# Shaping a minibinder for a Roadblock/LAMTOR2 domain

The target, from a Roadblock/LAMTOR2 domain-containing protein of Oligohymenophorea: MQPINDINVDEVLRGLSSVEGANGFVIFNQDCIPLKRSEKNITYEKAVHMSALVADLWNVTKKCIQRELRSADNDLEIIRIRTKAQSEYIISQQGDYTMIGIQLCGKAIEEAKQAAAAEAQAAAEAEKAKKGDKEQS

The starting binder, 73 residues long: SSEALRNVEARAKEILKEAEESGGSPGISREAYFEITLLHMKQVMKALMIEVENEYLARGLEPPPSIEEAEAQ

In silico complex, binder last:
Amino acid sequence: MQPINDINVDEVLRGLSSVEGANGFVIFNQDCIPLKRSEKNITYEKAVHMSALVADLWNVTKKCIQRELRSADNDLEIIRIRTKAQSEYIISQQGDYTMIGIQLCGKAIEEAKQAAAAEAQAAAEAEKAKKGDKEQS
Amino acid sequence: SSEALRNVEARAKEILKEAEESGGSPGISREAYFEITLLHMKQVMKALMIEVENEYLARGLEPPPSIEEAEAQ
Repeated sequence: MQPINDINVDEVLRGLSSVEGANGFVIFNQDCIPLKRSEKNITYEKAVHMSALVADLWNVTKKCIQRELRSADNDLEIIRIRTKAQSEYIISQQGDYTMIGIQLCGKAIEEAKQAAAAEAQAAAEAEKAKKGDKEQS
Repeated sequence: SSEALRNVEARAKEILKEAEESGGSPGISREAYFEITLLHMKQVMKALMIEVENEYLARGLEPPPSIEEAEAQ
């Protein structure tokens, strides 16, 4: 039997991380076990905690829509949460997987750009100083 | 990468371009980035489902039913 098309999960995750304002993600399964996470800024412990909380939120919200609101289109597609720090948690479920995407917006994007530029400049200056010391006799 | 992945990336670029060409405010750009993020998230989850199905098929096993399929029964 021939396998289904070659699909590179990591390539899609790199694309997601290139979106302006992207600030992390977690993917977890039906047992609330994190399967993938942005390891740069989300520890496994944090991912487990987030997965459990989000799974509960999703289930309660889905029940509310299906049983109480009874809209014509009554299946939950996304939950979008915006915090006062201008950060958004975008939550969606497909099959047995739930994904949490974190995106900065508004002033938080500008602040993150400025902080990243300051870090890059500091790193470049530290590297330049290190090379200068090594090259002096 | 798959044809579906390339279509997602192409659509993501179209969404961003349309938002920029319309002279959109920062609020409009934020909604474009939200849609692009959601497109990628859905593709990641779909890719994971396919990867698991391929693993079962490669071992000669039948993939387990999804939560949605099990609940329908």

The binder's second helix lies across a largely hydrophobic site, between the target's helical V12, L13 and L16 and its strand residues I90 and M99. The target's N-terminal loop and its charged E20, E77, R80 and D96 border the site. All structures and binding outcomes here are computed predictions, not measurements.

Each candidate is compared with the parent, the best design so far, and its mutations are kept only where stated.

## 1. What does V44→A + E71→L do?

Binder V44 touches target V12, L13 and M99, while E71 has no lasting contact. Computed binding goes up, and both mutations are kept. A44 retains those neighbors and L71 stays unengaged. Alanine may let the helix settle more comfortably, though neither mutation is tested alone.

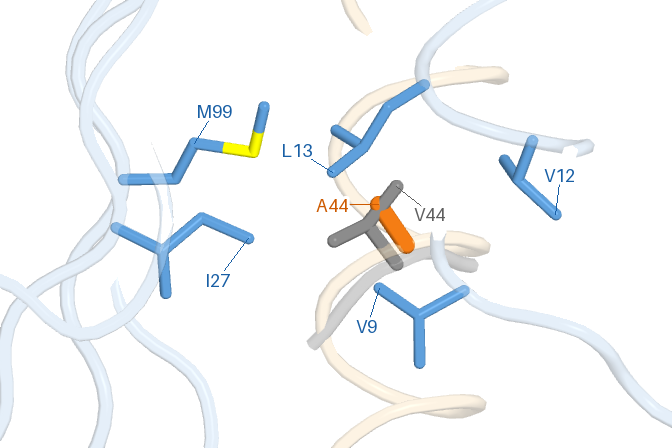
V44→A, with the old side chain gray, the new one orange, and target residues including V12, L13 and M99 blue. Dashes in these pictures mark polar contacts in a single prediction; only those that persist from model to model count as bonds in the text.

## 2. How does I50→Y fare?

Binder I50 only grazes target N5 and I7. The score is about level, so the parent stays. Tyrosine rests against N5, probably too peripherally for its ring to add much.

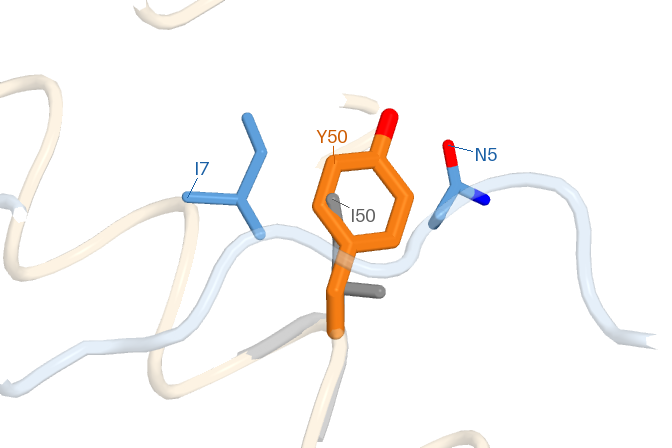
I50→Y beside target N5 and I7.

## 3. What follows from M41→D?

Binder M41 lies against target I90, M99, I100 and G101. Computed binding goes down sharply, and the candidate cannot be placed reliably on the target. Burying a short, charged side chain against this hydrophobic sheet is probably very costly.

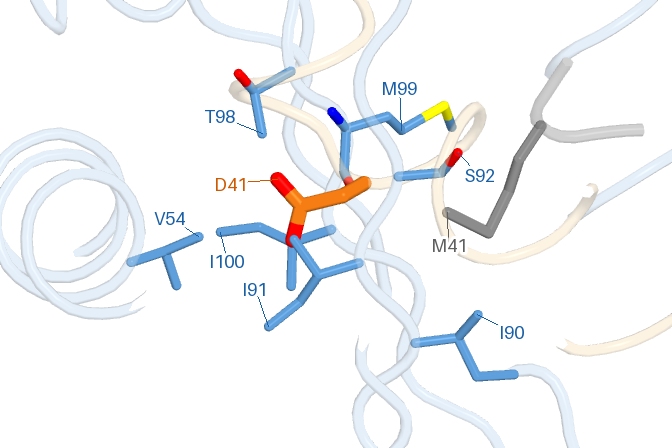
M41→D laid onto the parent's pose, near target I90, M99 and I100.

## 4. How does H40→Y compare?

Binder H40 touches target G15 and L16. The candidate is superior by the score and becomes the parent. Tyrosine also reaches target V19, and its larger ring plausibly covers more of the helix surface that glycine leaves open.

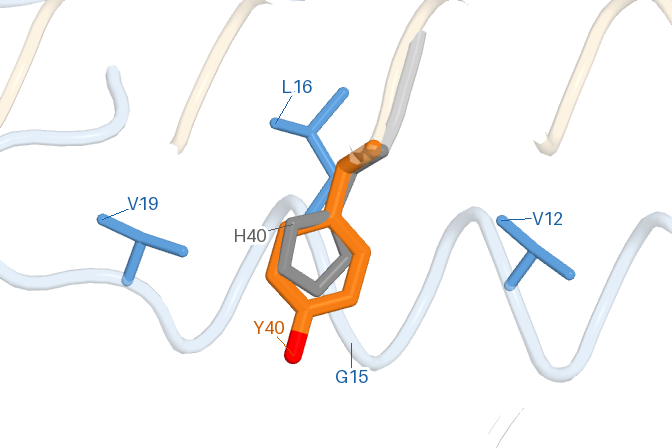
H40→Y with target G15, L16 and V19.

## 5. What about Y40→V?

Binder Y40 spans target G15, L16 and V19. With valine, computed binding goes down steeply. Of those contacts only L16 remains, and binder A44 loses target V12. Valine is hydrophobic but seems too short for this patch.

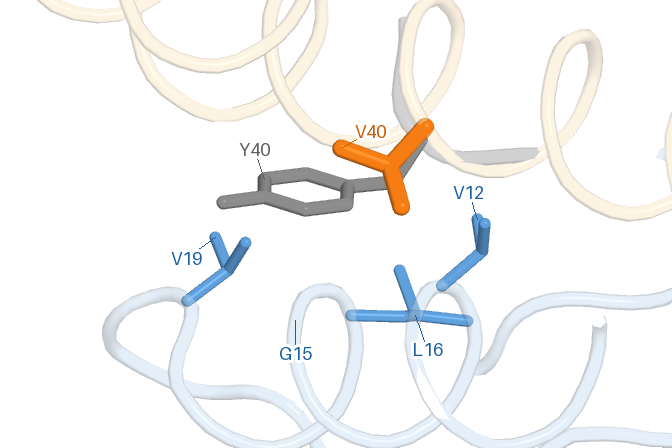
Y40→V with target G15, L16 and V19.

## 6. What does A44→L change?

Binder A44 sits against target V12, L13 and M99. The candidate is far inferior by the score. Leucine adds target V9 and I27, but binder M41 and K42 lose packing against target I100 and Q94, respectively. The extra bulk may unseat the helix.

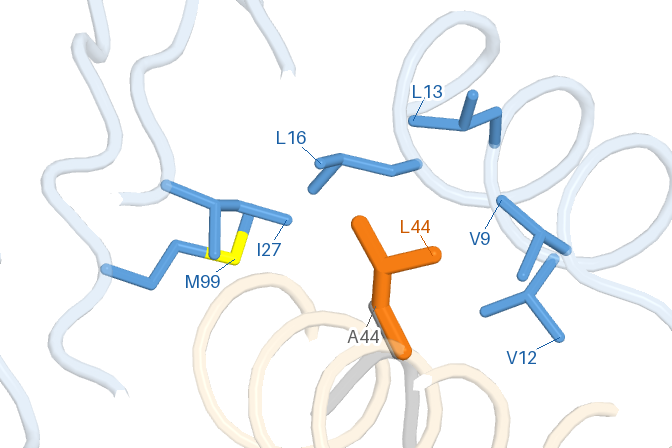
A44→L among target V9, V12, L13, I27 and M99.

## 7. Does I36→L matter?

Binder I36 leans on target V19. Computed binding goes down. Leucine still touches V19, but binder Y33 loses that contact and binder L5 loses target V12. Different branching may shift the surrounding fit.

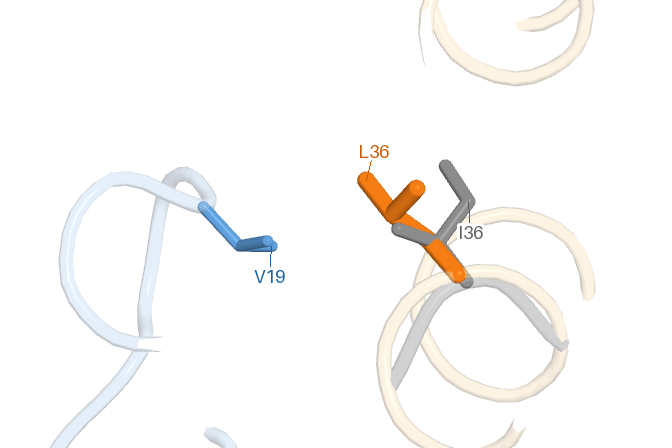
I36→L beside target V19.

## 8. What happens with E31→A?

Binder E31 forms a salt bridge with target R80. Computed binding is essentially unchanged, and E31 stays. Alanine makes no stable contact, suggesting that the bridge contributes little, as is common for charge pairs exposed to water.

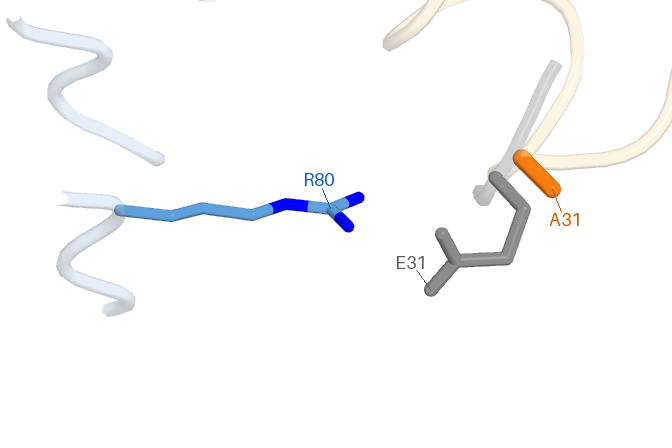
E31→A beside target R80.

## 9. How does Y33→N + Y40→K fare?

Binder Y33 touches target V19, E20, Q103 and I109, hydrogen bonding to E20, while Y40 covers target G15, L16 and V19. The pair is inferior by the score. N33 makes only a hydrogen bond to E20's backbone, and K40 keeps tyrosine's neighbors. Losing either ring could be responsible.

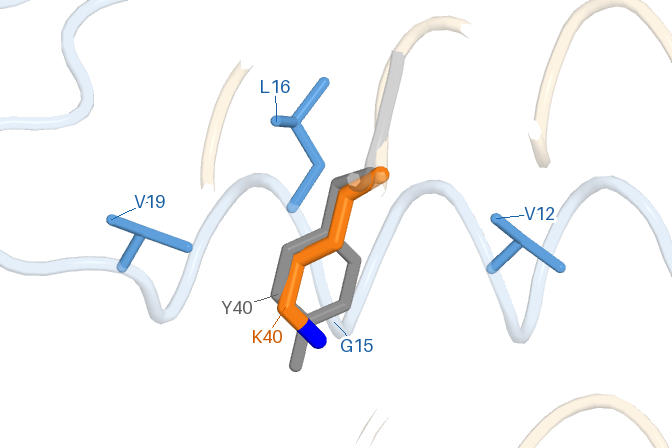
Y40→K with target G15, L16 and V19.

## 10. What does E53→R do?

Binder E53 has no steady partner on the target. Computed binding goes up, and R53 is carried forward. Arginine hydrogen bonds to the backbone of target Q2 and touches I4, while binder I50 and N54 pick up target I4 and P3. Its reach may help secure the N-terminal loop.

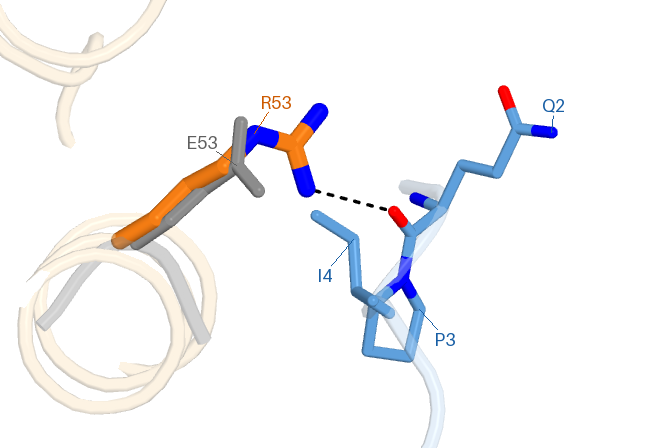
E53→R near target Q2, P3 and I4.

## 11. How does A47→I compare?

Binder A47 meets target I7 and V9. Isoleucine is inferior by the score. It adds target N8, but binder A44, L48 and I50 lose target M99, L35 and I4, respectively. There appears to be little spare room here.

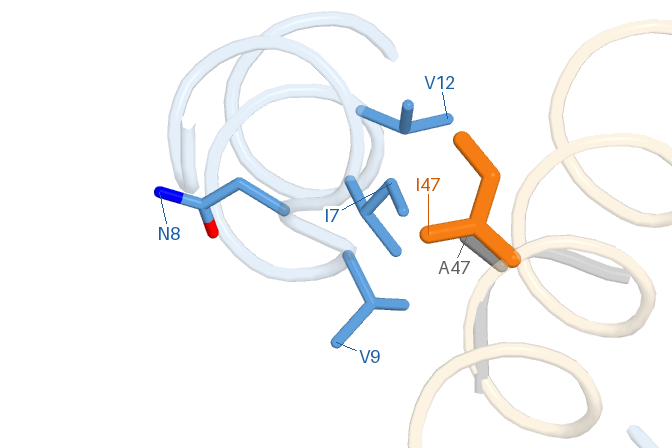
A47→I near target I7, N8 and V9.

## 12. What follows from L5→S + Y40→R?

Binder L5 touches target E11 and V12, and Y40 covers target G15, L16 and V19. Computed binding goes far down. S5 disengages, while R40 keeps tyrosine's neighbors and hydrogen bonds to G15's backbone. Binder T37 and A44 lose target L16 and L13. Poorer hydrophobic packing is a likely cause, though the mutations cannot be separated.

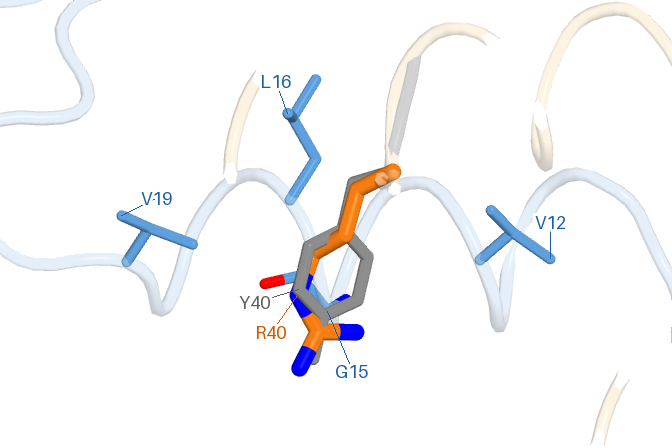
Y40→R with target G15, L16 and V19.

## 13. What about R30→K + F34→H?

Binder R30 touches target R82 and C105, and F34 rests on target I78, R80 and I90. This candidate is inferior by the score. K30 keeps C105 and remains near R82's like charge, while H34 hydrogen bonds to R80 but loses I78. A polar ring may suit the isoleucines less well, though K30 could also contribute.

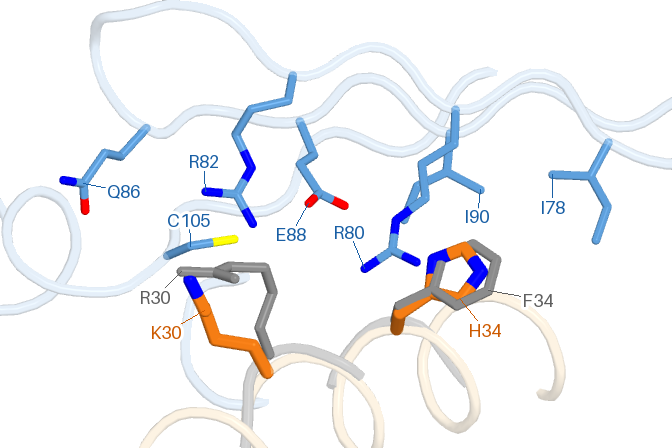
R30→K + F34→H near target I78, R80, R82, I90 and C105.

## 14. What does S66→K change?

Binder S66, in the third helix, hydrogen bonds to target D96. Computed binding goes down. Lysine forms a salt bridge with D96 and binder M45 gains target Y97, so the contacts do not explain the decline.

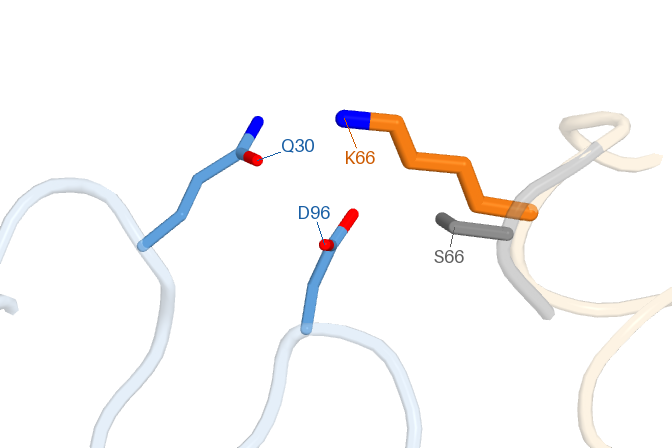
S66→K near target Q30 and D96.

## 15. Does L38→Y matter?

Binder L38 rests against target I78. The score holds roughly steady, and leucine stays. Tyrosine keeps I78, reaches target S92 and hydrogen bonds to target E77, but binder K42's salt bridge to E77 is among the contacts lost. Gains and losses may cancel.

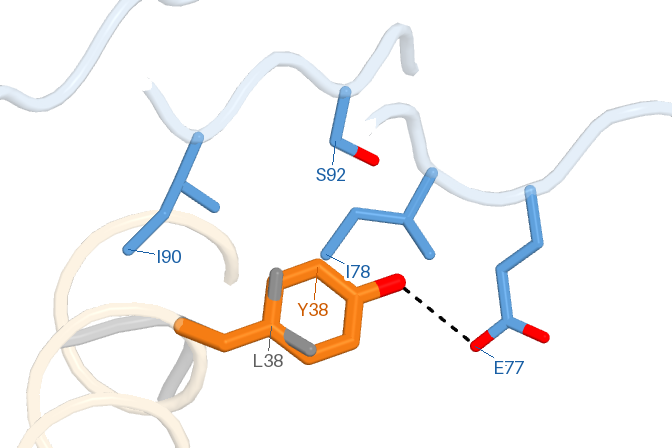
L38→Y near target E77, I78 and S92.

## 16. How does A4→L + A47→L fare?

Both binder alanines touch target I7, and A47 also meets target V9. By the score, the pair is far inferior. L4 has no lasting contact, L47 trades I7 for target V12, and binder A44 loses target V12 and M99. Crowding at 47 would fit the isoleucine result, though L4 may share the blame.

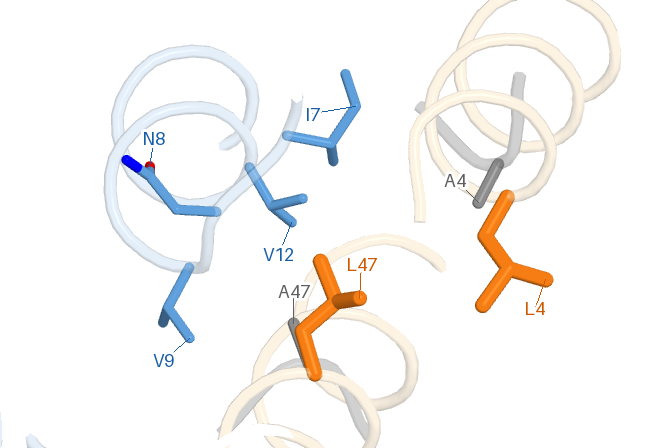
A4→L + A47→L near target I7, V9 and V12.

## 17. What happens with N54→M?

Binder N54 touches target P3 and hydrogen bonds to the backbone of target I4. Computed binding goes down. Methionine holds neither, and binder I50 and R53 lose loop contacts too. Asparagine's amide likely helps position this loop.

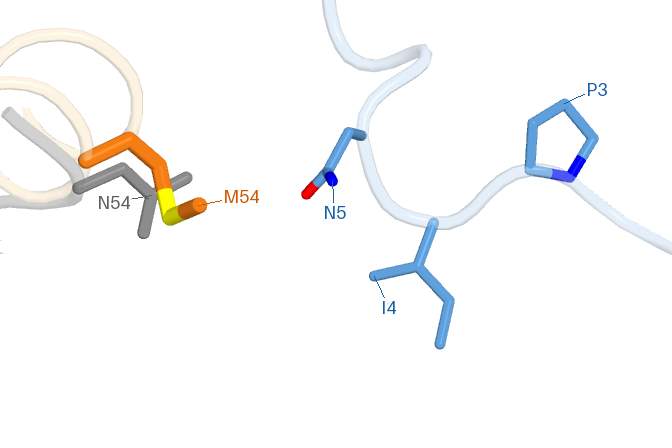
N54→M near target P3, I4 and N5.

## 18. How does Y33→H compare?

Binder Y33 lies against target V19 and E20, hydrogen bonding to the latter. Histidine is inferior by the score. It touches target E20 and Q103 but loses V19 and the hydrogen bond. Like asparagine, it seems too short to do both of tyrosine's jobs.

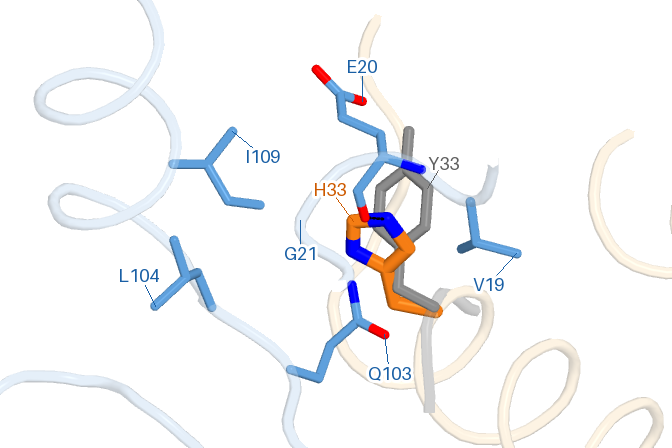
Y33→H near target V19, E20 and Q103.

## 19. What does S22→A + Q43→L do?

Binder S22, in the first helix, has no stable target contact, while Q43 touches target V12. Computed binding goes up, and both mutations are kept. A22 remains unengaged, L43 keeps V12, and binder N54 gains a hydrogen bond to target D6. Leucine may suit the nonpolar valine and alanine may stabilize its helix, but their shares are unknown.

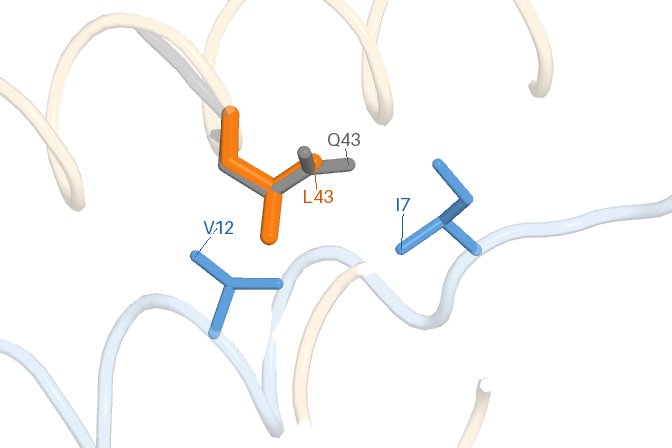
Q43→L near target I7 and V12.

## What does this target want from a binder?

Candidate 19 is the best overall, far superior to the start by the score, with a confidently predicted interface. It carries S22→A + H40→Y + Q43→L + V44→A + E53→R + E71→L.

Its sequence: SSEALRNVEARAKEILKEAEEAGGSPGISREAYFEITLLYMKLAMKALMIEVRNEYLARGLEPPPSIEEALAQ

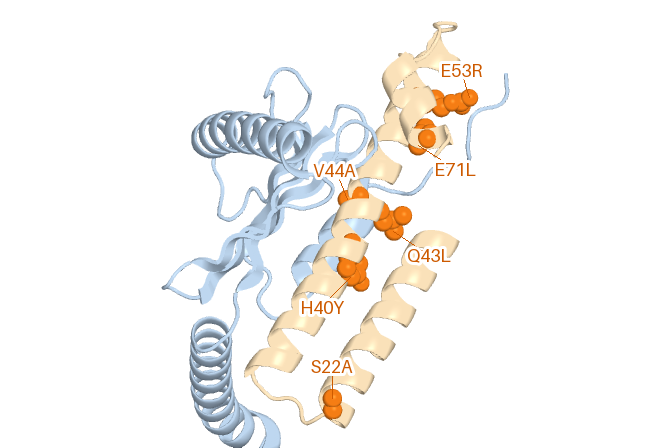
The final complex, with the target pale blue, the binder pale orange and side chains that differ from the start as orange spheres.

The predictions favor a closely fitted hydrophobic face on the binder's second helix: methionine at 41 against the sheet, tyrosines at 33 and 40, isoleucine at 36, and small alanines at 44 and 47. Phenylalanine at 34 and leucine at 43 have support only from paired mutations. Binder M45, L48 and M49 also line the interface but are not varied.

At the edges, the predictions favor hydrogen bonding side chains: binder R53 and N54 by the target's N-terminal loop, and binder S66 by target D96. Binder positions 31, 38 and 50 tolerate the replacements tried. The predictions argue against negative charge at 41, bulk at 44 or 47, and short side chains at 33 or 40. An added contact or salt bridge does not by itself raise computed binding.